Substitutions in a minibinder against a bacterial ABM domain-containing protein

The target was an ABM domain-containing protein from bacteria.

Target sequence: MEIRKNETQLVCIARFIAKEGESDQLIKNLHALLLPTHQEGGCIRYELNQSIDNPHVITFIEKFYDQKTFDSHCNQKYIVDFFKGDKPDHVKEFDVSLHKEILK

Starting minibinder sequence: MKEILRKAKKKLRALYKEIAREFRKSKQDEEARKKYVAKFREKAYDIKGQTHEEHRGPRYQPYLLQFIWALGQELKKEFKK

This is the structural model for those sequences.
Amino acid sequence: MEIRKNETQLVCIARFIAKEGESDQLIKNLHALLLPTHQEGGCIRYELNQSIDNPHVITFIEKFYDQKTFDSHCNQKYIVDFFKGDKPDHVKEFDVSLHKEILK
Amino acid sequence: MKEILRKAKKKLRALYKEIAREFRKSKQDEEARKKYVAKFREKAYDIKGQTHEEHRGPRYQPYLLQFIWALGQELKKEFKK
């Protein structure tokens, strides 16, 4: 059986760990990104999740049509404004990873 | 693409050093700490935006978000010493 990958679309996992006691505020701040992102023509999936085992871990699961549309998302004013202000100060750790989807 | 990311990170590290030097010449109070972290973030995102506009779809934009975030946190630590 040959392993098949989506060579065009991008999957991104963006993981935020909130500072102690600040997860609800971080979630509120990240929640505001959902509607604008879903309006982007390149957005296939954009879901905000809270870890059951550690509620301070908040994760976006994202999928975009290609690298160009994903990079455009990362440069949208509402994304940049989130990071320019004091909203990142609720965040203890932030990492991002890019993936190719393994196909059925 | 590595070259684009490397050049952007170099500019961002130079900005970090410049902002840290400016802070050290200030009152170094809480208002100054907030002012200079905000100044770093504003200029850093100008650099990231210029990189995006100059290149059709560079794959490193999300890694620049993470890098700029990390430098901002390091500045805050530096300013509390």

All structures and binding outcomes described here were predicted by computation, and none was measured in an assay.

1. What the binder substitution Lys76 to Tyr produced, where the target was concerned, was weaker predicted binding. Lys76, in the binder's third helix, had rested against the target's Asp89 and formed a salt bridge with it, despite the like charge of the target's Lys19 nearby. Tyrosine made no lasting contact. Losing the ion pair probably cost more than relieving the repulsion returned, and the starting design remained the current lead.

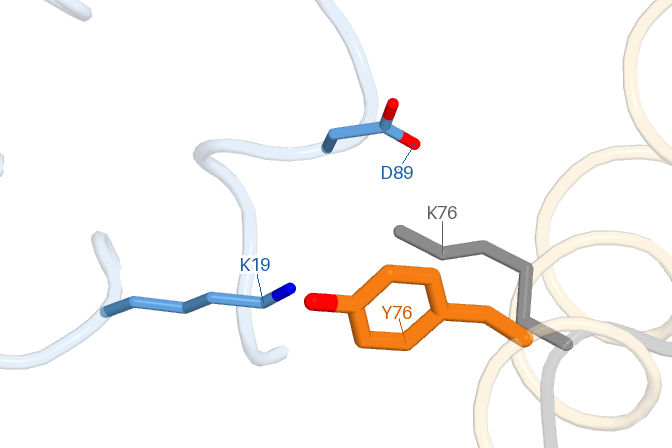
Binder Lys76 to Tyr, with the old side chain in gray, the new one in orange, and the target's Lys19 and Asp89 in blue. In every panel, a dashed line is a polar contact in that particular model; a bond that most other predictions lack is treated as absent in the text.

2. The modelled interaction between the target and the His52 to Asn variant suffered. In the binder's second helix, His52 had lain against the target's Asp71 and Asn75. The variant could not be placed on the target reliably, so its contacts were unknown. Asparagine can still form hydrogen bonds, but it may have lacked the reach and flat surface of the histidine ring.

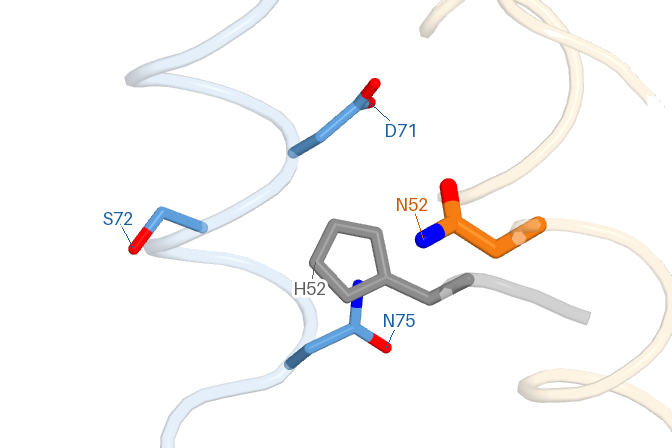
Binder His52 to Asn, beside the target's Asp71, Ser72 and Asn75.

3. It seemed from the prediction that the Trp69 to Phe variant bound the target more strongly than the current lead. The tryptophan, in the third helix, had covered the target's Pro88, Val91, Lys92, Glu93 and Phe94. Phenylalanine kept all of these except Lys92, while the binder's Lys76 stopped packing against the target's Asp89 but retained its salt bridge. Since no contact was gained, the smaller, wholly nonpolar ring may simply have fitted this patch more comfortably. The substitution was carried forward.

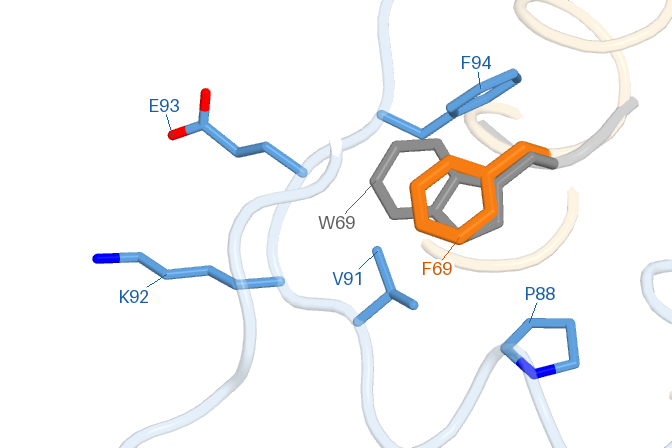
Binder Trp69 to Phe, among the target's Pro88, Val91, Lys92, Glu93 and Phe94.

4. What Tyr63 to Val produced was a fall in computed affinity for the target. From the third helix, the tyrosine had reached Val96 and Leu98, two hydrophobic residues on a target strand. Valine held no steady contact with either, which suggested that hydrophobic character was of little use here without sufficient length. Tyr63 was retained.

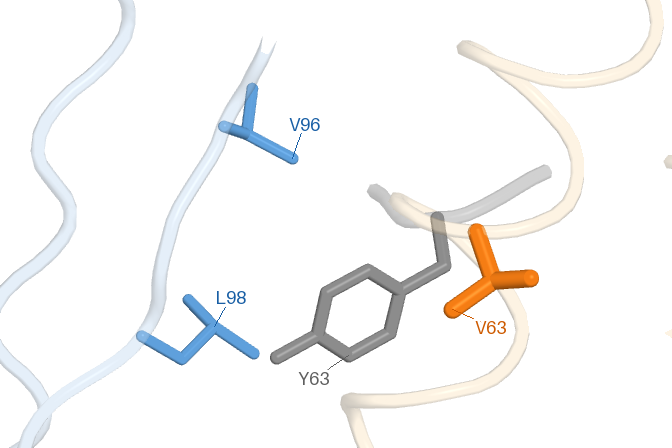
Binder Tyr63 to Val, with the target's Val96 and Leu98.

5. The predicted interaction between the target and the Arg41 to Phe variant suffered greatly. Arg41, in the second helix, had lain along the target's Lys84, donated a hydrogen bond to the backbone of its Gly85 and paired with its Asp89. No dependable arrangement of the complex emerged with phenylalanine. An aromatic ring can supply bulk but neither of those polar interactions, a likely reason for the loss.

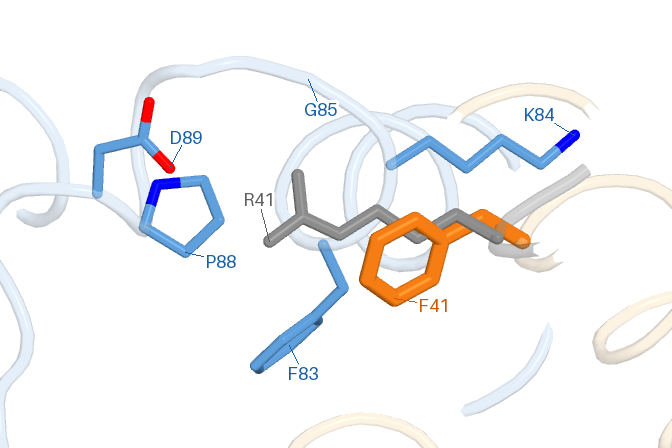
Binder Arg41 to Phe, with the target's Phe83, Lys84, Gly85, Pro88 and Asp89.

6. The Gly57 to Lys variant appeared, in the model, to bind far less strongly than the current lead. Gly57, in the loop between the second and third helices, had only grazed the target's Gln67 and Asp71. Although lysine brought a positive charge to a site near that aspartate, the variant's position on the target was uncertain. A long side chain may have been hard to accommodate where the loop approached the target helix.

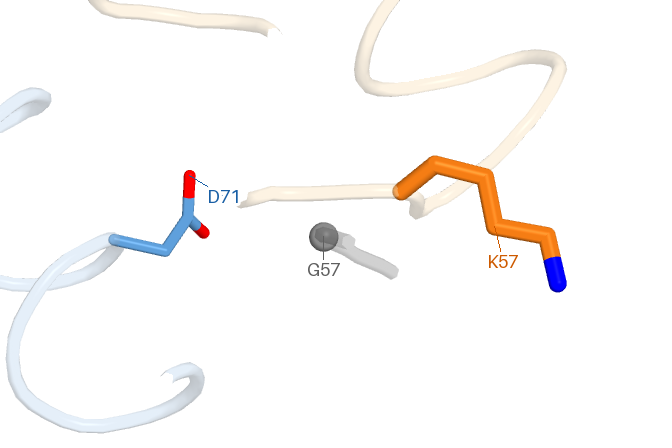
Binder Gly57 to Lys, near the target's Asp71.

7. What Glu42 to Leu and Lys76 to Glu produced together was much weaker predicted binding. Glu42, in the second helix, had formed a salt bridge with the target's Lys84, and Lys76 another with the target's Asp89. The variant, which had no reliable bound structure, lacked the charges for both pairs and put an acid at a position that had faced an acid. This comparison alone could not divide the loss between the substitutions, and neither was kept.

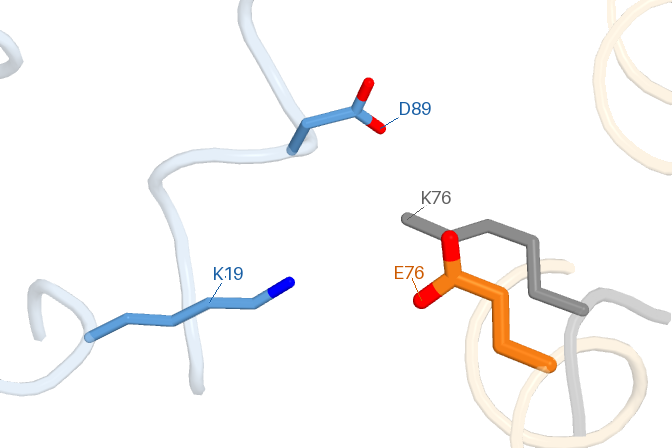
Binder Lys76 to Glu, with the target's Lys19 and Asp89.

8. With Arg41 to Pro and Arg59 to Leu combined, the computed interaction with the target suffered severely. Arg41 had engaged the target's Lys84, Gly85 and Asp89, while Arg59, in the loop, had leaned on the target's Leu10 and Leu98. The new contacts could not be established. Proline cannot replace the polar bonds of arginine and tends to disrupt a helix, but the loop substitution may also have contributed. Both arginines stayed.

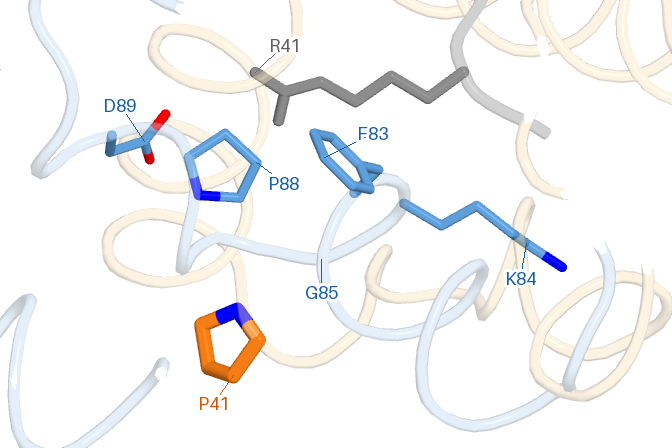
Binder Arg41 to Pro, superimposed on the earlier design's pose, with the target's Phe83, Lys84, Gly85, Pro88 and Asp89.

9. It seemed that the Gln61 to Lys variant, as modelled, bound much less strongly than the current lead. Gln61, early in the third helix, had sat against the target's Asp71 and Cys74 and hydrogen-bonded to its Asn75. With lysine, no convincing binding mode was found. The site apparently suited a neutral amide, able both to donate and to accept hydrogen bonds, better than a longer, charged side chain.

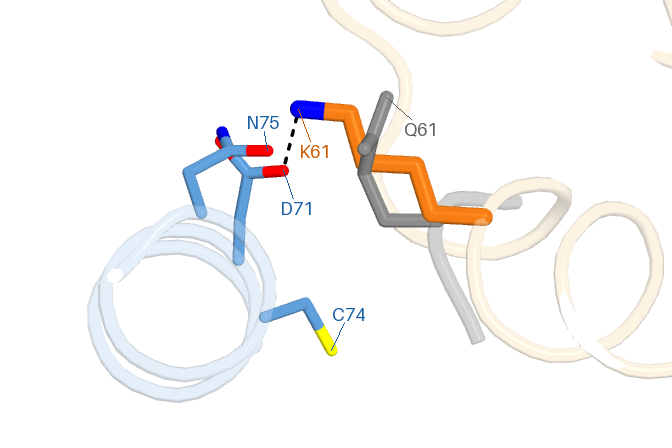
Binder Gln61 to Lys, with the target's Asp71, Cys74 and Asn75.

10. What Glu42 to Leu produced on its own was far weaker predicted binding. Leucine could not reproduce the glutamate's salt bridge to the target's Lys84, and the complex was again poorly defined. This substitution was therefore sufficient for a large loss, probably through removal of that ion pair, and the seventh variant could not be read as evidence against Lys76 to Glu in particular. Glu42 was retained.

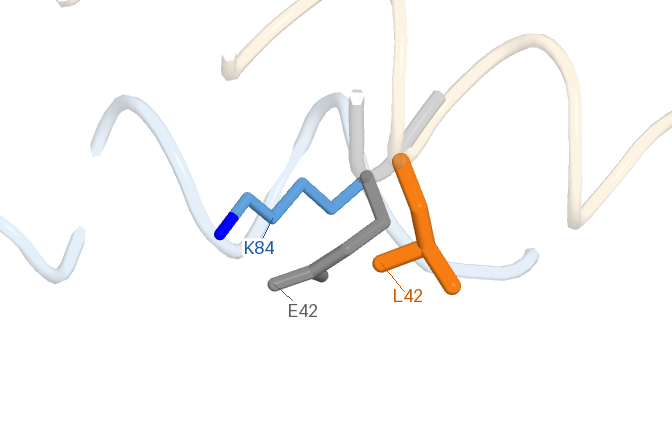
Binder Glu42 to Leu, beside the target's Lys84.

11. The modelled interaction between the target and the Leu65 to Ile variant benefited. Leucine, in the third helix, had touched the target's Cys74 and Phe83. Isoleucine kept both and also reached the target's Phe94, while the binder's Arg41 gained contact with the target's Pro88. As the two side chains are isomers, the gain plausibly came from shape, with a branch nearer the backbone better matching this hydrophobic surface. The variant became the current lead.

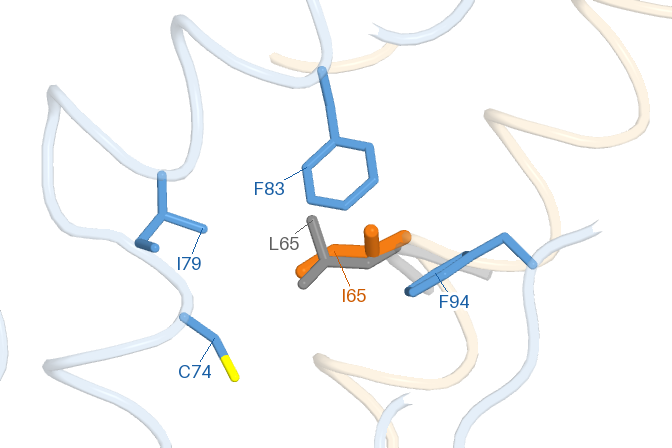
Binder Leu65 to Ile, among the target's Cys74, Ile79, Phe83 and Phe94.

12. The Gly57 to His variant was expected to bind less strongly than the current lead. Glycine had lightly touched the target's Gln67 and Asp71, whereas histidine brushed only Asp71. The binder's Gln61 gained a hydrogen bond to that aspartate, but its Lys48 lost one to the backbone of the target's Cys74, and its His52 and Pro62 no longer packed against the target's Asn75 and Cys74, respectively. The projecting ring seemed to unsettle neighbouring contacts, and glycine was kept.

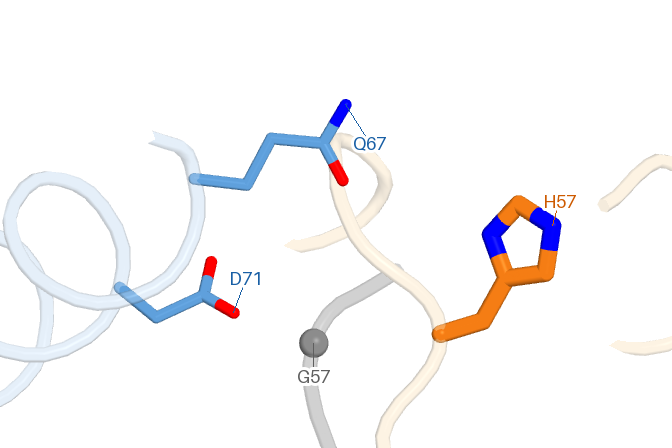
Binder Gly57 to His, near the target's Gln67 and Asp71.

13. What Pro58 to His and Ala70 to Asp jointly produced was tighter predicted binding. In the loop, histidine skimmed the target's Gln67 and Asp71 much as proline had. In the third helix, aspartate just reached the target's Phe94, where alanine had made no regular contact. Elsewhere, the binder's His52 gained a hydrogen bond to the target's Asn75, its Tyr63 lost contact with the target's Val96, and its Gln73 lost a hydrogen bond to the backbone of the target's Val91. These mixed changes did not explain the gain, and neither substitution could be credited alone. Both were carried forward.

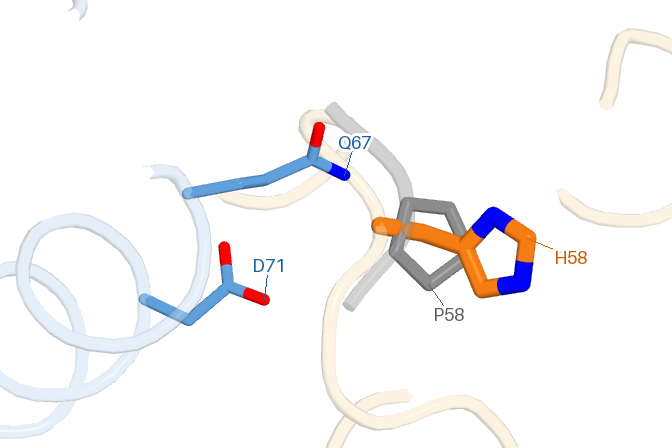
Binder Pro58 to His, near the target's Gln67 and Asp71.

14. The computed interaction between the target and the Tyr63 to Ile variant suffered. Tyrosine had still rested on the target's Leu98, but isoleucine found no stable partner. The binder's Gln61 and Ile65 gained contacts with the target's Asp71 and Cys74, respectively, and its Gln66 exchanged packing against the target's Val96 for a hydrogen bond to the backbone of the target's Phe94. These adjustments evidently did not compensate. Like valine, isoleucine probably lacked the reach of the ring, and Tyr63 stayed.

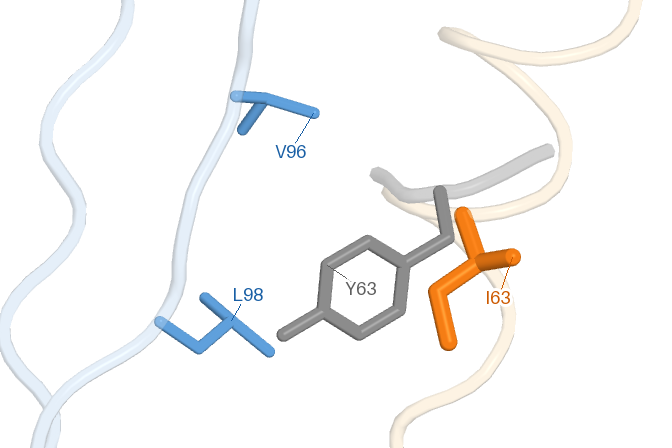
Binder Tyr63 to Ile, with the target's Val96 and Leu98.

15. It seemed from the prediction that the Gly57 to Pro variant bound about as strongly as the current lead. By this stage the glycine backbone formed a hydrogen bond to the target's Asp71. Proline, which has no backbone amide hydrogen, bonded through its backbone to the target's Gln67 instead and lay against the target's Lys68 and Asp71. Its compact ring apparently allowed an even exchange of contacts, and the current lead was left unchanged.

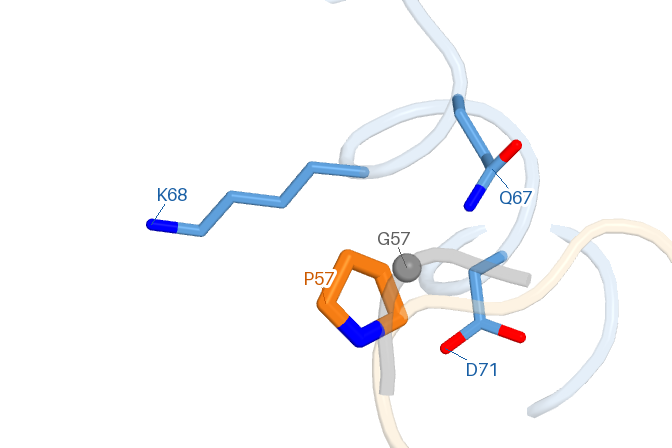
Binder Gly57 to Pro, with the target's Gln67, Lys68 and Asp71.

16. What Arg56 to Pro produced, where the target was concerned, was tighter modelled binding. Both residues at this loop position made only glancing contact with the target's Asp71. The binder's Arg59 gained packing against the target's Leu10, and its Gln61 lost the hydrogen bond to the target's Asn75. The contacts offered no clear explanation, although proline may have stiffened the loop in a useful shape. The substitution was kept.

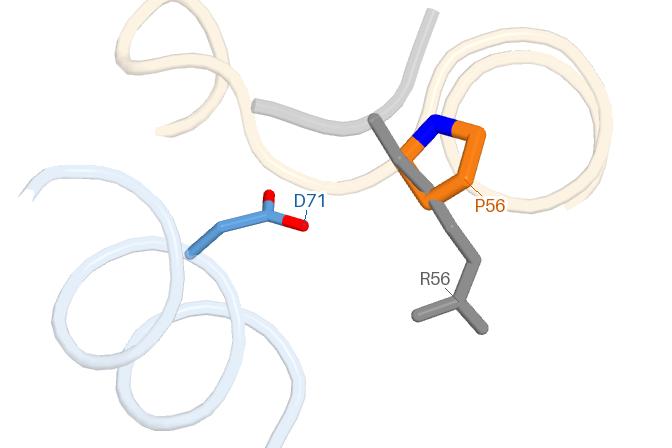
Binder Arg56 to Pro, near the target's Asp71.

This last variant was the best overall, with far stronger predicted binding than the starting design. It carried Arg56 to Pro, Pro58 to His, Leu65 to Ile, Trp69 to Phe and Ala70 to Asp.

Final minibinder sequence: MKEILRKAKKKLRALYKEIAREFRKSKQDEEARKKYVAKFREKAYDIKGQTHEEHPGHRYQPYLIQFIFDLGQELKKEFKK

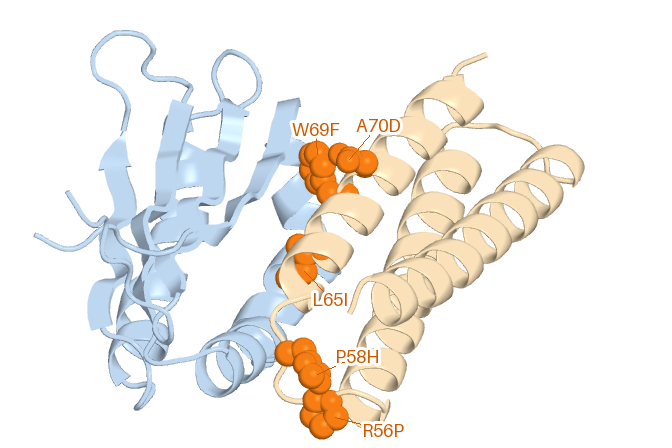
The whole final complex, with the target in pale blue, the binder in pale orange, and the side chains that differ from the start as orange spheres.

Against this target, the predictions favored a hydrophobic centre of well-matched shapes. The binder's Tyr45 covered the target's Val80, Phe83 and Lys84, and its Pro62 met the target's Phe70, Cys74, Val96 and Leu98, although neither position was varied. Alongside them, the binder did better with isoleucine than leucine at 65, with phenylalanine than tryptophan at 69, and with tyrosine than a shorter, branched side chain at 63.

Around that centre, the predictions favored complementary charges, with the binder's Arg41 and Lys76 facing the target's Asp89 and its Glu42 facing the target's Lys84. They also favored histidine at binder position 52 and glutamine at 61, both beside the target's Asn75. The binder's Lys48, Gln66 and Gln73, all left untested, added hydrogen bonds to the target's backbone. In the binder's loop, where Arg59 lay against the target's Leu10, Gln67 and Leu98, the preferred residues were proline at 56 and glycine or proline at 57, while His58 was supported only in combination with Asp70 in the following helix. The changes to avoid, by these predictions, were replacing a salt-bridging residue with an uncharged one, shortening the side chain at 52 or 63, placing lysine at 61, and adding a large, projecting side chain at 57.